# A minibinder against a YecA family protein

The site on this YecA family protein from Aestuariivirga posed a problem of mixed chemistry. Its largely helical surface placed leucines and aromatic rings beside glutamates and glutamines, so a binder had to cover greasy patches without stranding polar groups.

Target sequence: MSDQLLAQLPWFRSYIESGRAPAWTMGPSDLHGFLTALAMAGPVPDGHWTSWVWSGEVPEFASGDEEQNVLDELLALEDQVRRGLGSFRPLSVTTLPHAGGGWYFVADWAEGFLQAIEANPQPWQVALDEAETSLSVVLGTCYNNHDDDNQGYVGLEALDEINYHIRQLHKVMRNAAGQAIARAA

Starting binder sequence: MSRFERIRDRARSFAETNGVDPDAFVADVEARLRASPDDGLSDPEFFGVALRVMIDVLFEHLDRR

In silico complex, binder last:
């Protein structure tokens, strides 16, 4: 699954592999989680979400062509994620099987999701009021498993539960945005 | 690392990202969490409570500016 996402981002993959990218650049799972939360909440206050991809560092590109193509891919991915929120499986997570199989690593995705909340927390007040359980389930892997061997991994049933709760969060956030637009009009 | 230490680290990040005093913010978050009952909460349930506290305290601090 993570290889499929990077296959859609050849310039971003090449940039990361070049060693020119900032050290704390988001991986594909962090990026997808971040963009999922961003799609639910709307743009960050300053309108320049790509700075979070680089953890606030200034990216150095080998050329203007590399810069333009990398940023165009990130913007296209944002649009793809936004359009995909209405699907049966709105989440694509990086799945690295634990030894023995049956476990999926989701902690990077959840960390990216949380960073989007941190960047723009105001829209998420409605989720705390109306979908707190869903928000806790979606983010729980950030704080699960620190006292056991399953650090950041979930089984398939838990992954299905996370997808269900992403859909519930989307419904709540969408309804809140629609009400805000109606009042402003 | 304890659940409180993880929350402290996250709260500092929230404060820095949103331009409020990190020391004051973390202190307020910790005080409110210690006043809240946490008996029998799993780590994810405790994080949910902590996230609500962090967002509530954040808007209180932003309103002071």
């Amino acid at each position: 699954m993570s290889d499929q996402l990077l296959a859609q981002l050849p310039w971003f993959r090449s940039y990361i592999e070049s060693g020119r990218a900032p050290a704390w650049t988001m991986g594909p799972s962090d990026l997808h989680g971040f963009l999922t939360a961003l799609a639910m909440a709307g743009p960050v206050p300053d309108g320049h979400w790509t700075s979070w991809v680089w953890s606030g560092e200034v990216p150095e590109f080998a050329s203007g062509d590399e810069e333009q193509n990398v940023l165009d891919e990130l913007l296209a991915l944002e649009d793809q994620v936004r359009r995909g929120l209405g699907s049966f499986r709105p989440l694509s997570v990086t799945t690295l099987p634990h030894a023995g199989g049956g476990w999926y690593f989701v902690a990077d995705w959840a960390e990216g999701f949380l960073q989007a909340i941190e960047a723009n927390p105001q829209p998420w007040q409605v989720a705390l009021d109306e979908a707190e359980t869903s928000l806790s389930v979606v983010l729980g892997t950030c704080y699960n498993n620190h006292d056991d061997d399953n650090q950041g991994y979930v089984g398939l049933e838990a992954l299905d539960e996370i997808n269900y709760h992403i859909r519930q969060l989307h419904k709540v956030m969408r309804n809140a945005a629609g009400q805000a637009i109606a009042r402003a009009a | 690392m304890s659940r409180f230490e993880r929350i402290r680290d996250r709260a500092r990040s929230f404060a820095e990202t949103n331009g409020v005093d990190p020391d004051a913010f973390v202190a307020d978050v910790e005080a409110r969490l210690r006043a809240s009952p946490d008996d029998g909460l799993s780590d994810p349930e405790f994080f949910g409570v902590a996230l609500r506290v962090m967002i509530d305290v954040l808007f209180e601090h932003l309103d002071r500016r």

The 65-residue binder met the site with helices 1 and 3. All structures and binding effects here were computed, and none was measured. Each mutant was built on the baseline, the best design up to that point, and compared with it. Edits always refer to binder residues.

## Helix 3 from Y143 to E132

With F47->Y and R52->H in place, the target was predicted to be engaged about as well as by the baseline. F47 had rested against target L114, L139 and Y143, whereas tyrosine kept only Y143. Histidine gave up the arginine's salt bridges to target D129 and E132 and its hydrogen bond to the L128 backbone, but lay against L128 and E132 and bonded to S136. The salt bridges therefore seemed replaceable. Neither edit was kept.

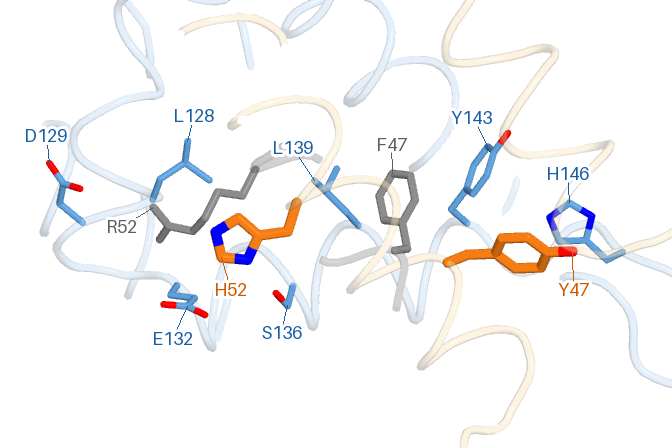
R52->H and F47->Y near target L128, E132, S136 and Y143, with old side chains gray, new ones orange and target residues blue. Throughout, dashed lines are the polar contacts of just the one model drawn; the discussion ignores those that don't recur across predictions.

## Helix 1 along E118

The edit T17->F pushed predicted binding sharply downward. On helix 1, threonine had touched target W52 and hydrogen-bonded to E118. The mutant had no reliable docked structure, but a plausible reading was that the ring was too bulky and left the carboxylate without a partner.

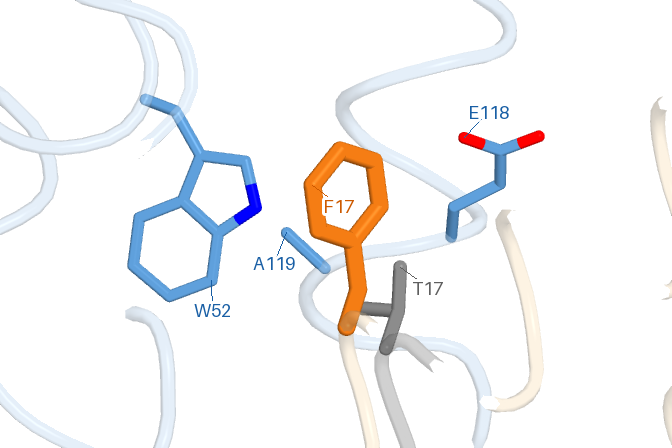
T17->F beside target W52, E118 and A119.

Against the baseline, the mutant with F14->N and D43->M was expected to bind far more weakly. F14 had covered target L114 and E118, while D43, on helix 3, had leaned on Y143. No dependable complex emerged. Replacing a ring with a small amide probably removed hydrophobic cover, although the methionine could also have contributed.

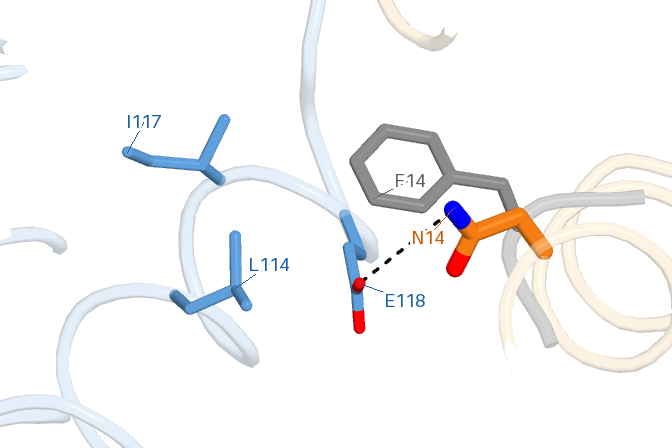
F14->N beside target L114, I117 and E118.

## The end of helix 3 near P121

Together, R6->A, S13->R and F59->E greatly weakened predicted binding, and the binder could not be placed with confidence. R6 had hydrogen-bonded to target H146 and touched Y143, S13 had bonded to E118, and F59 had lain across P121, Q122 and Q125. A carboxylate would be a poor cover for proline, but any of these edits might have been responsible.

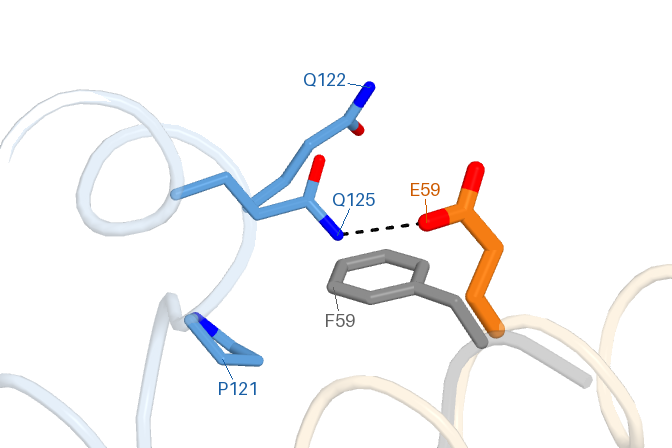
F59->E beside target P121, Q122 and Q125.

Following T17->N, P44->E and F59->W, the binder was expected to hold the target much less tightly. The edits altered the hydrogen-bond partner of target E118, put a charge where proline had touched N144, and enlarged the ring over P121. With no trustworthy geometry, their effects could not be separated.

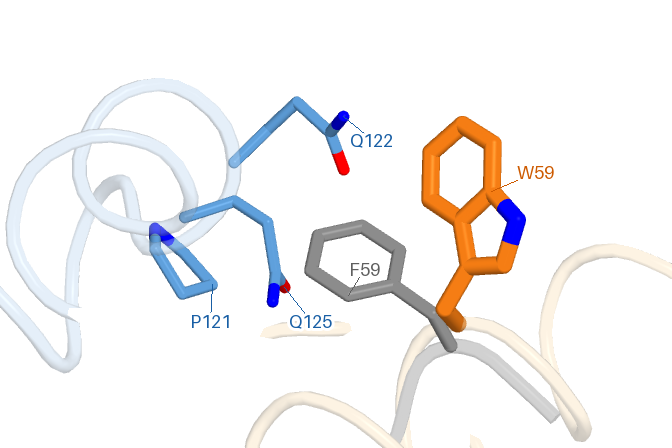
F59->W beside target P121, Q122 and Q125.

It appeared that R10->E, R52->E and F59->Y left computed affinity far lower. R10 had formed salt bridges with target E111 and E118, as R52 had with D129 and E132. Reversing both charges probably caused repulsion from this acidic surface. The docking was too uncertain to confirm that, or to judge the added hydroxyl near P121. The starting design remained the baseline.

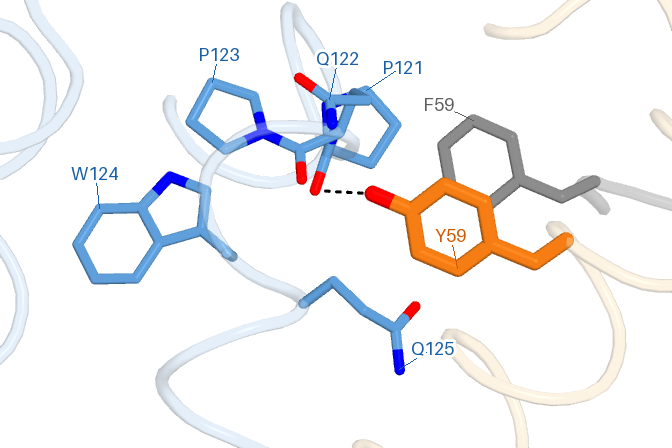
F59->Y beside target P121, Q122, W124 and Q125.

## The inner face of helix 3

With F47->A alone in place, the target was predicted to be engaged better than by the baseline. Alanine kept the contact with target Y143 but no longer reached L114 or L139. The binder shifted, so that R52 gained a hydrogen bond to S136 and I55 met I117. The large ring may have held helix 3 in a less favorable position. This mutant became the baseline.

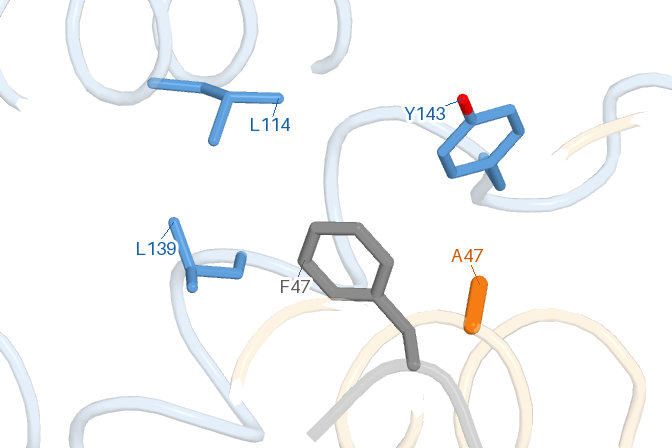
F47->A beside target L114, L139 and Y143.

The pair P44->V and I55->L moved predicted binding upward. Valine retained the proline's contact with target N144 and added G140, where the absence of a side chain leaves room for a neighbor. Leucine touched I117 and L128 just as isoleucine had, and F59 gained contact with W124. A closer nonpolar fit was a reasonable explanation, though neither edit could be credited alone. Both were carried forward.

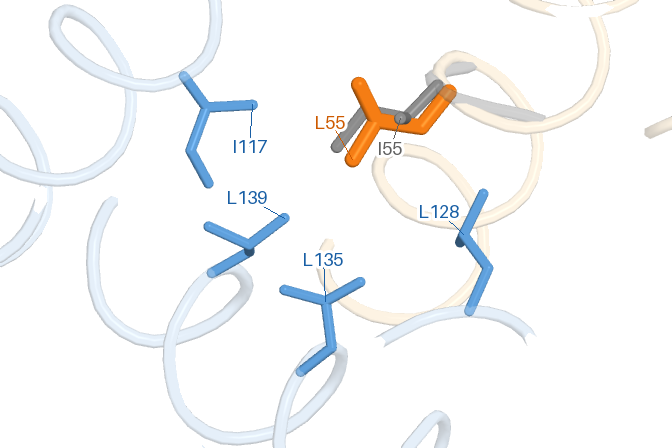
I55->L among target I117, L128, L135 and L139.

## Around Y143 and E111

Set against this baseline, the mutant with R10->I, A47->L and R52->Q was computed to bind far more weakly. Isoleucine stayed on target L114 but lost the salt bridge to E111 and a hydrogen bond to Y143. Leucine at 47 reached only Y143, as alanine had. Glutamine traded the E132 salt bridge and S136 hydrogen bond for a bond to the E132 backbone. Binder I7 and L51 also left Y143, and D56 left L128. Renewed bulk at 47 may have disturbed the fit, but the cause was not isolated.

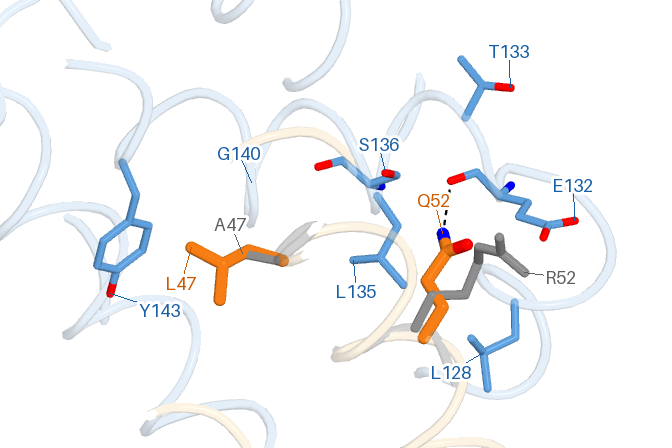
R52->Q and A47->L near target L128, E132, S136 and Y143.

In combination, R6->F, R10->T and D56->H improved predicted binding. Phenylalanine gave up the H146 hydrogen bond and settled against target C142 and Y143. Threonine only grazed L114, dropping the links to E111 and Y143, while histidine touched L128 as aspartate had. The backbones of binder M1 and R3 now hydrogen-bonded to Y143, although I7 and L51 lost that residue and V44 lost N144. The new arrangement around the tyrosine may have outweighed these losses, and removing an acid from beside L128 could also have helped. All three edits entered the baseline.

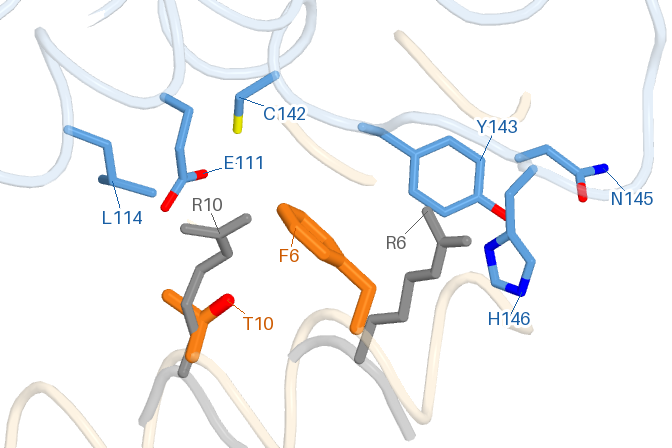
R6->F and R10->T near target E111, L114, C142, Y143 and H146.

## The length of helix 1

After F6->N, T17->E and N18->V, the binder was expected to grip the target much less tightly. Asparagine at 6 made no lasting contact, and the M1 hydrogen bond and R3 packing at target Y143 disappeared. Glutamate at 17 merely brushed W52 and the like-charged E118. Valine touched E118 but could not reproduce the N18 bond to its backbone, and it lost P121. S13 also released E118, so both ends of the helix's contact face seemed to have loosened.

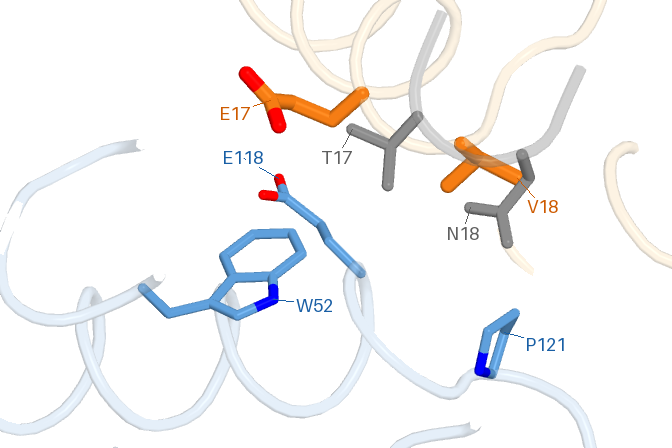
T17->E and N18->V beside target W52, E118 and P121.

It seemed that F6->V, F14->K and G48->L left predicted affinity much lower, with no convincing placement on the target. The edits shrank the side chain on target C142 and Y143, put a charge where F14 had covered L114 and I117, and added bulk where glycine had skimmed S136, L139 and G140. Lost cover, a buried charge and crowding were all possible causes.

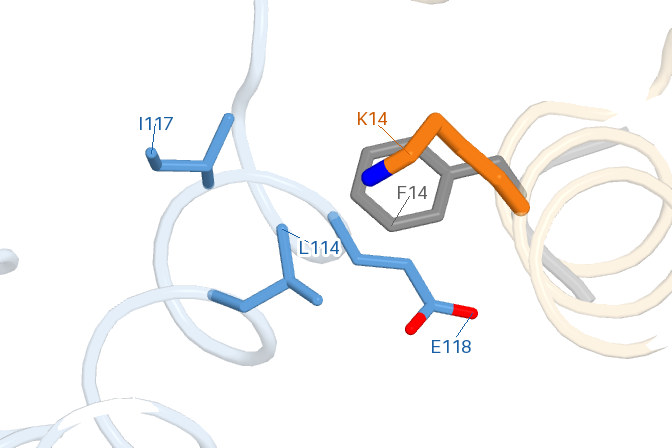
F14->K beside target L114, I117 and E118, with the mutant overlaid on the earlier design's pose.

## Contacts around L128

With S2->T, V44->Q and L55->N in place, modelled engagement of the target was far worse than the baseline's, and no bound arrangement was reliable. S2, in the N-terminal loop, had hardly reached target Y143, whereas V44 had sat on G140 and L55 against I117 and L128. Putting amides at these two nonpolar contacts was the likelier problem, since burying an amide without a partner is costly.

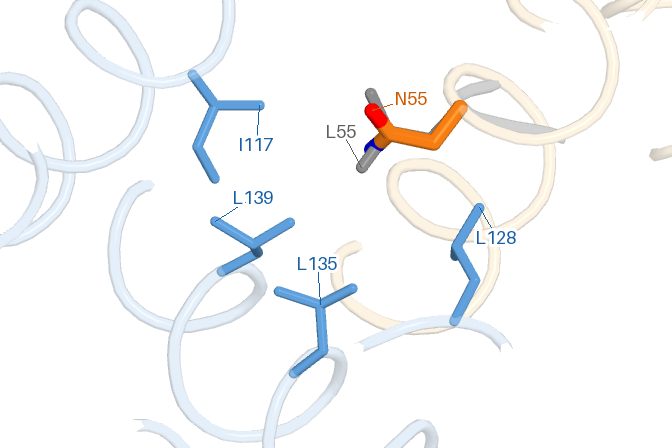
L55->N among target I117, L128, L135 and L139, with the mutant superimposed on the earlier design's pose.

The edit F59->L moved predicted binding essentially nowhere. Leucine kept target P121, Q122 and Q125 and lost only L128, which suggested that nonpolar cover here did not have to be aromatic. The baseline retained F59.

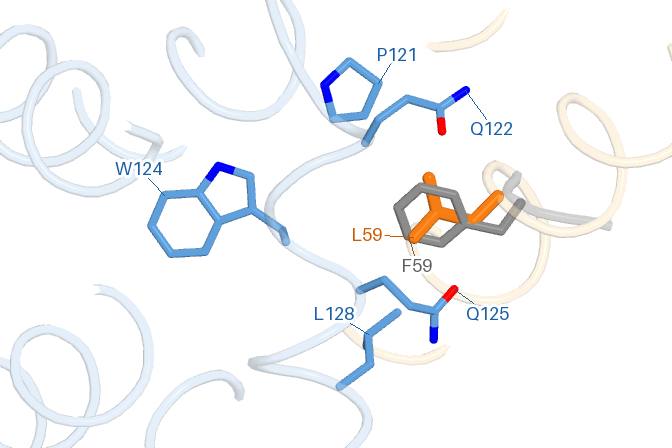
F59->L beside target P121, Q122, Q125 and L128.

The mutant with T17->N, V49->Q and H56->Y was computed to bind about the same as the baseline. Asparagine still touched target W52 and E118, bonding to the E118 backbone in place of the threonine's hydrogen bond. Position 49 stayed at the margin of S136, and tyrosine touched L128 more lightly than histidine had. This tolerance hinted that T17->N had not by itself caused the earlier drop alongside P44->E and F59->W. None of these edits was kept.

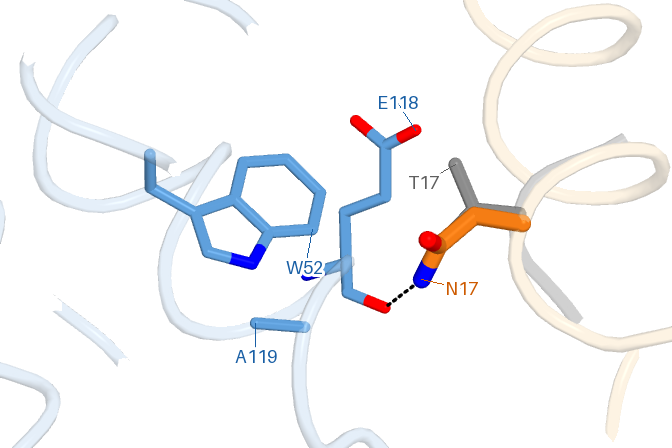
T17->N beside target W52, E118 and A119.

## The whole interface

The best design carried R6->F, R10->T, P44->V, F47->A, I55->L and D56->H. It was predicted to bind far better than the starting design, with a confidently modelled interface.

Final binder sequence: MSRFEFIRDTARSFAETNGVDPDAFVADVEARLRASPDDGLSDVEFAGVALRVMLHVLFEHLDRR

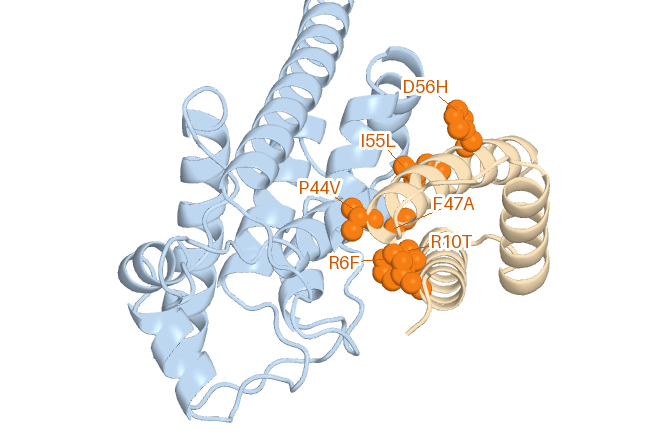
The final complex, with the target pale blue, the binder pale orange and side chains that differ from the start as orange spheres.

The predictions favored a nonpolar center, with binder F14, L51 and L55 covering target L114, I117, L128 and L139, and phenylalanine or leucine at 59 over P121. Target E118 was best served by small, neutral hydrogen-bonding side chains at 13, 17 and 18. Target Y143 was enclosed by F6, A47 and the N-terminal backbone, with V44 nearby on G140. Position 52 suited a polar side chain able to reach S136, and the arginines at 6 and 10 were dispensable in combination.

The clearest single lessons were to keep 47 small and to avoid a bulky ring at 17. With less certainty, because the edits came in groups, the predictions also argued against polar side chains at 14, 44 and 55, bulk at 48, and acids facing the target's carboxylates.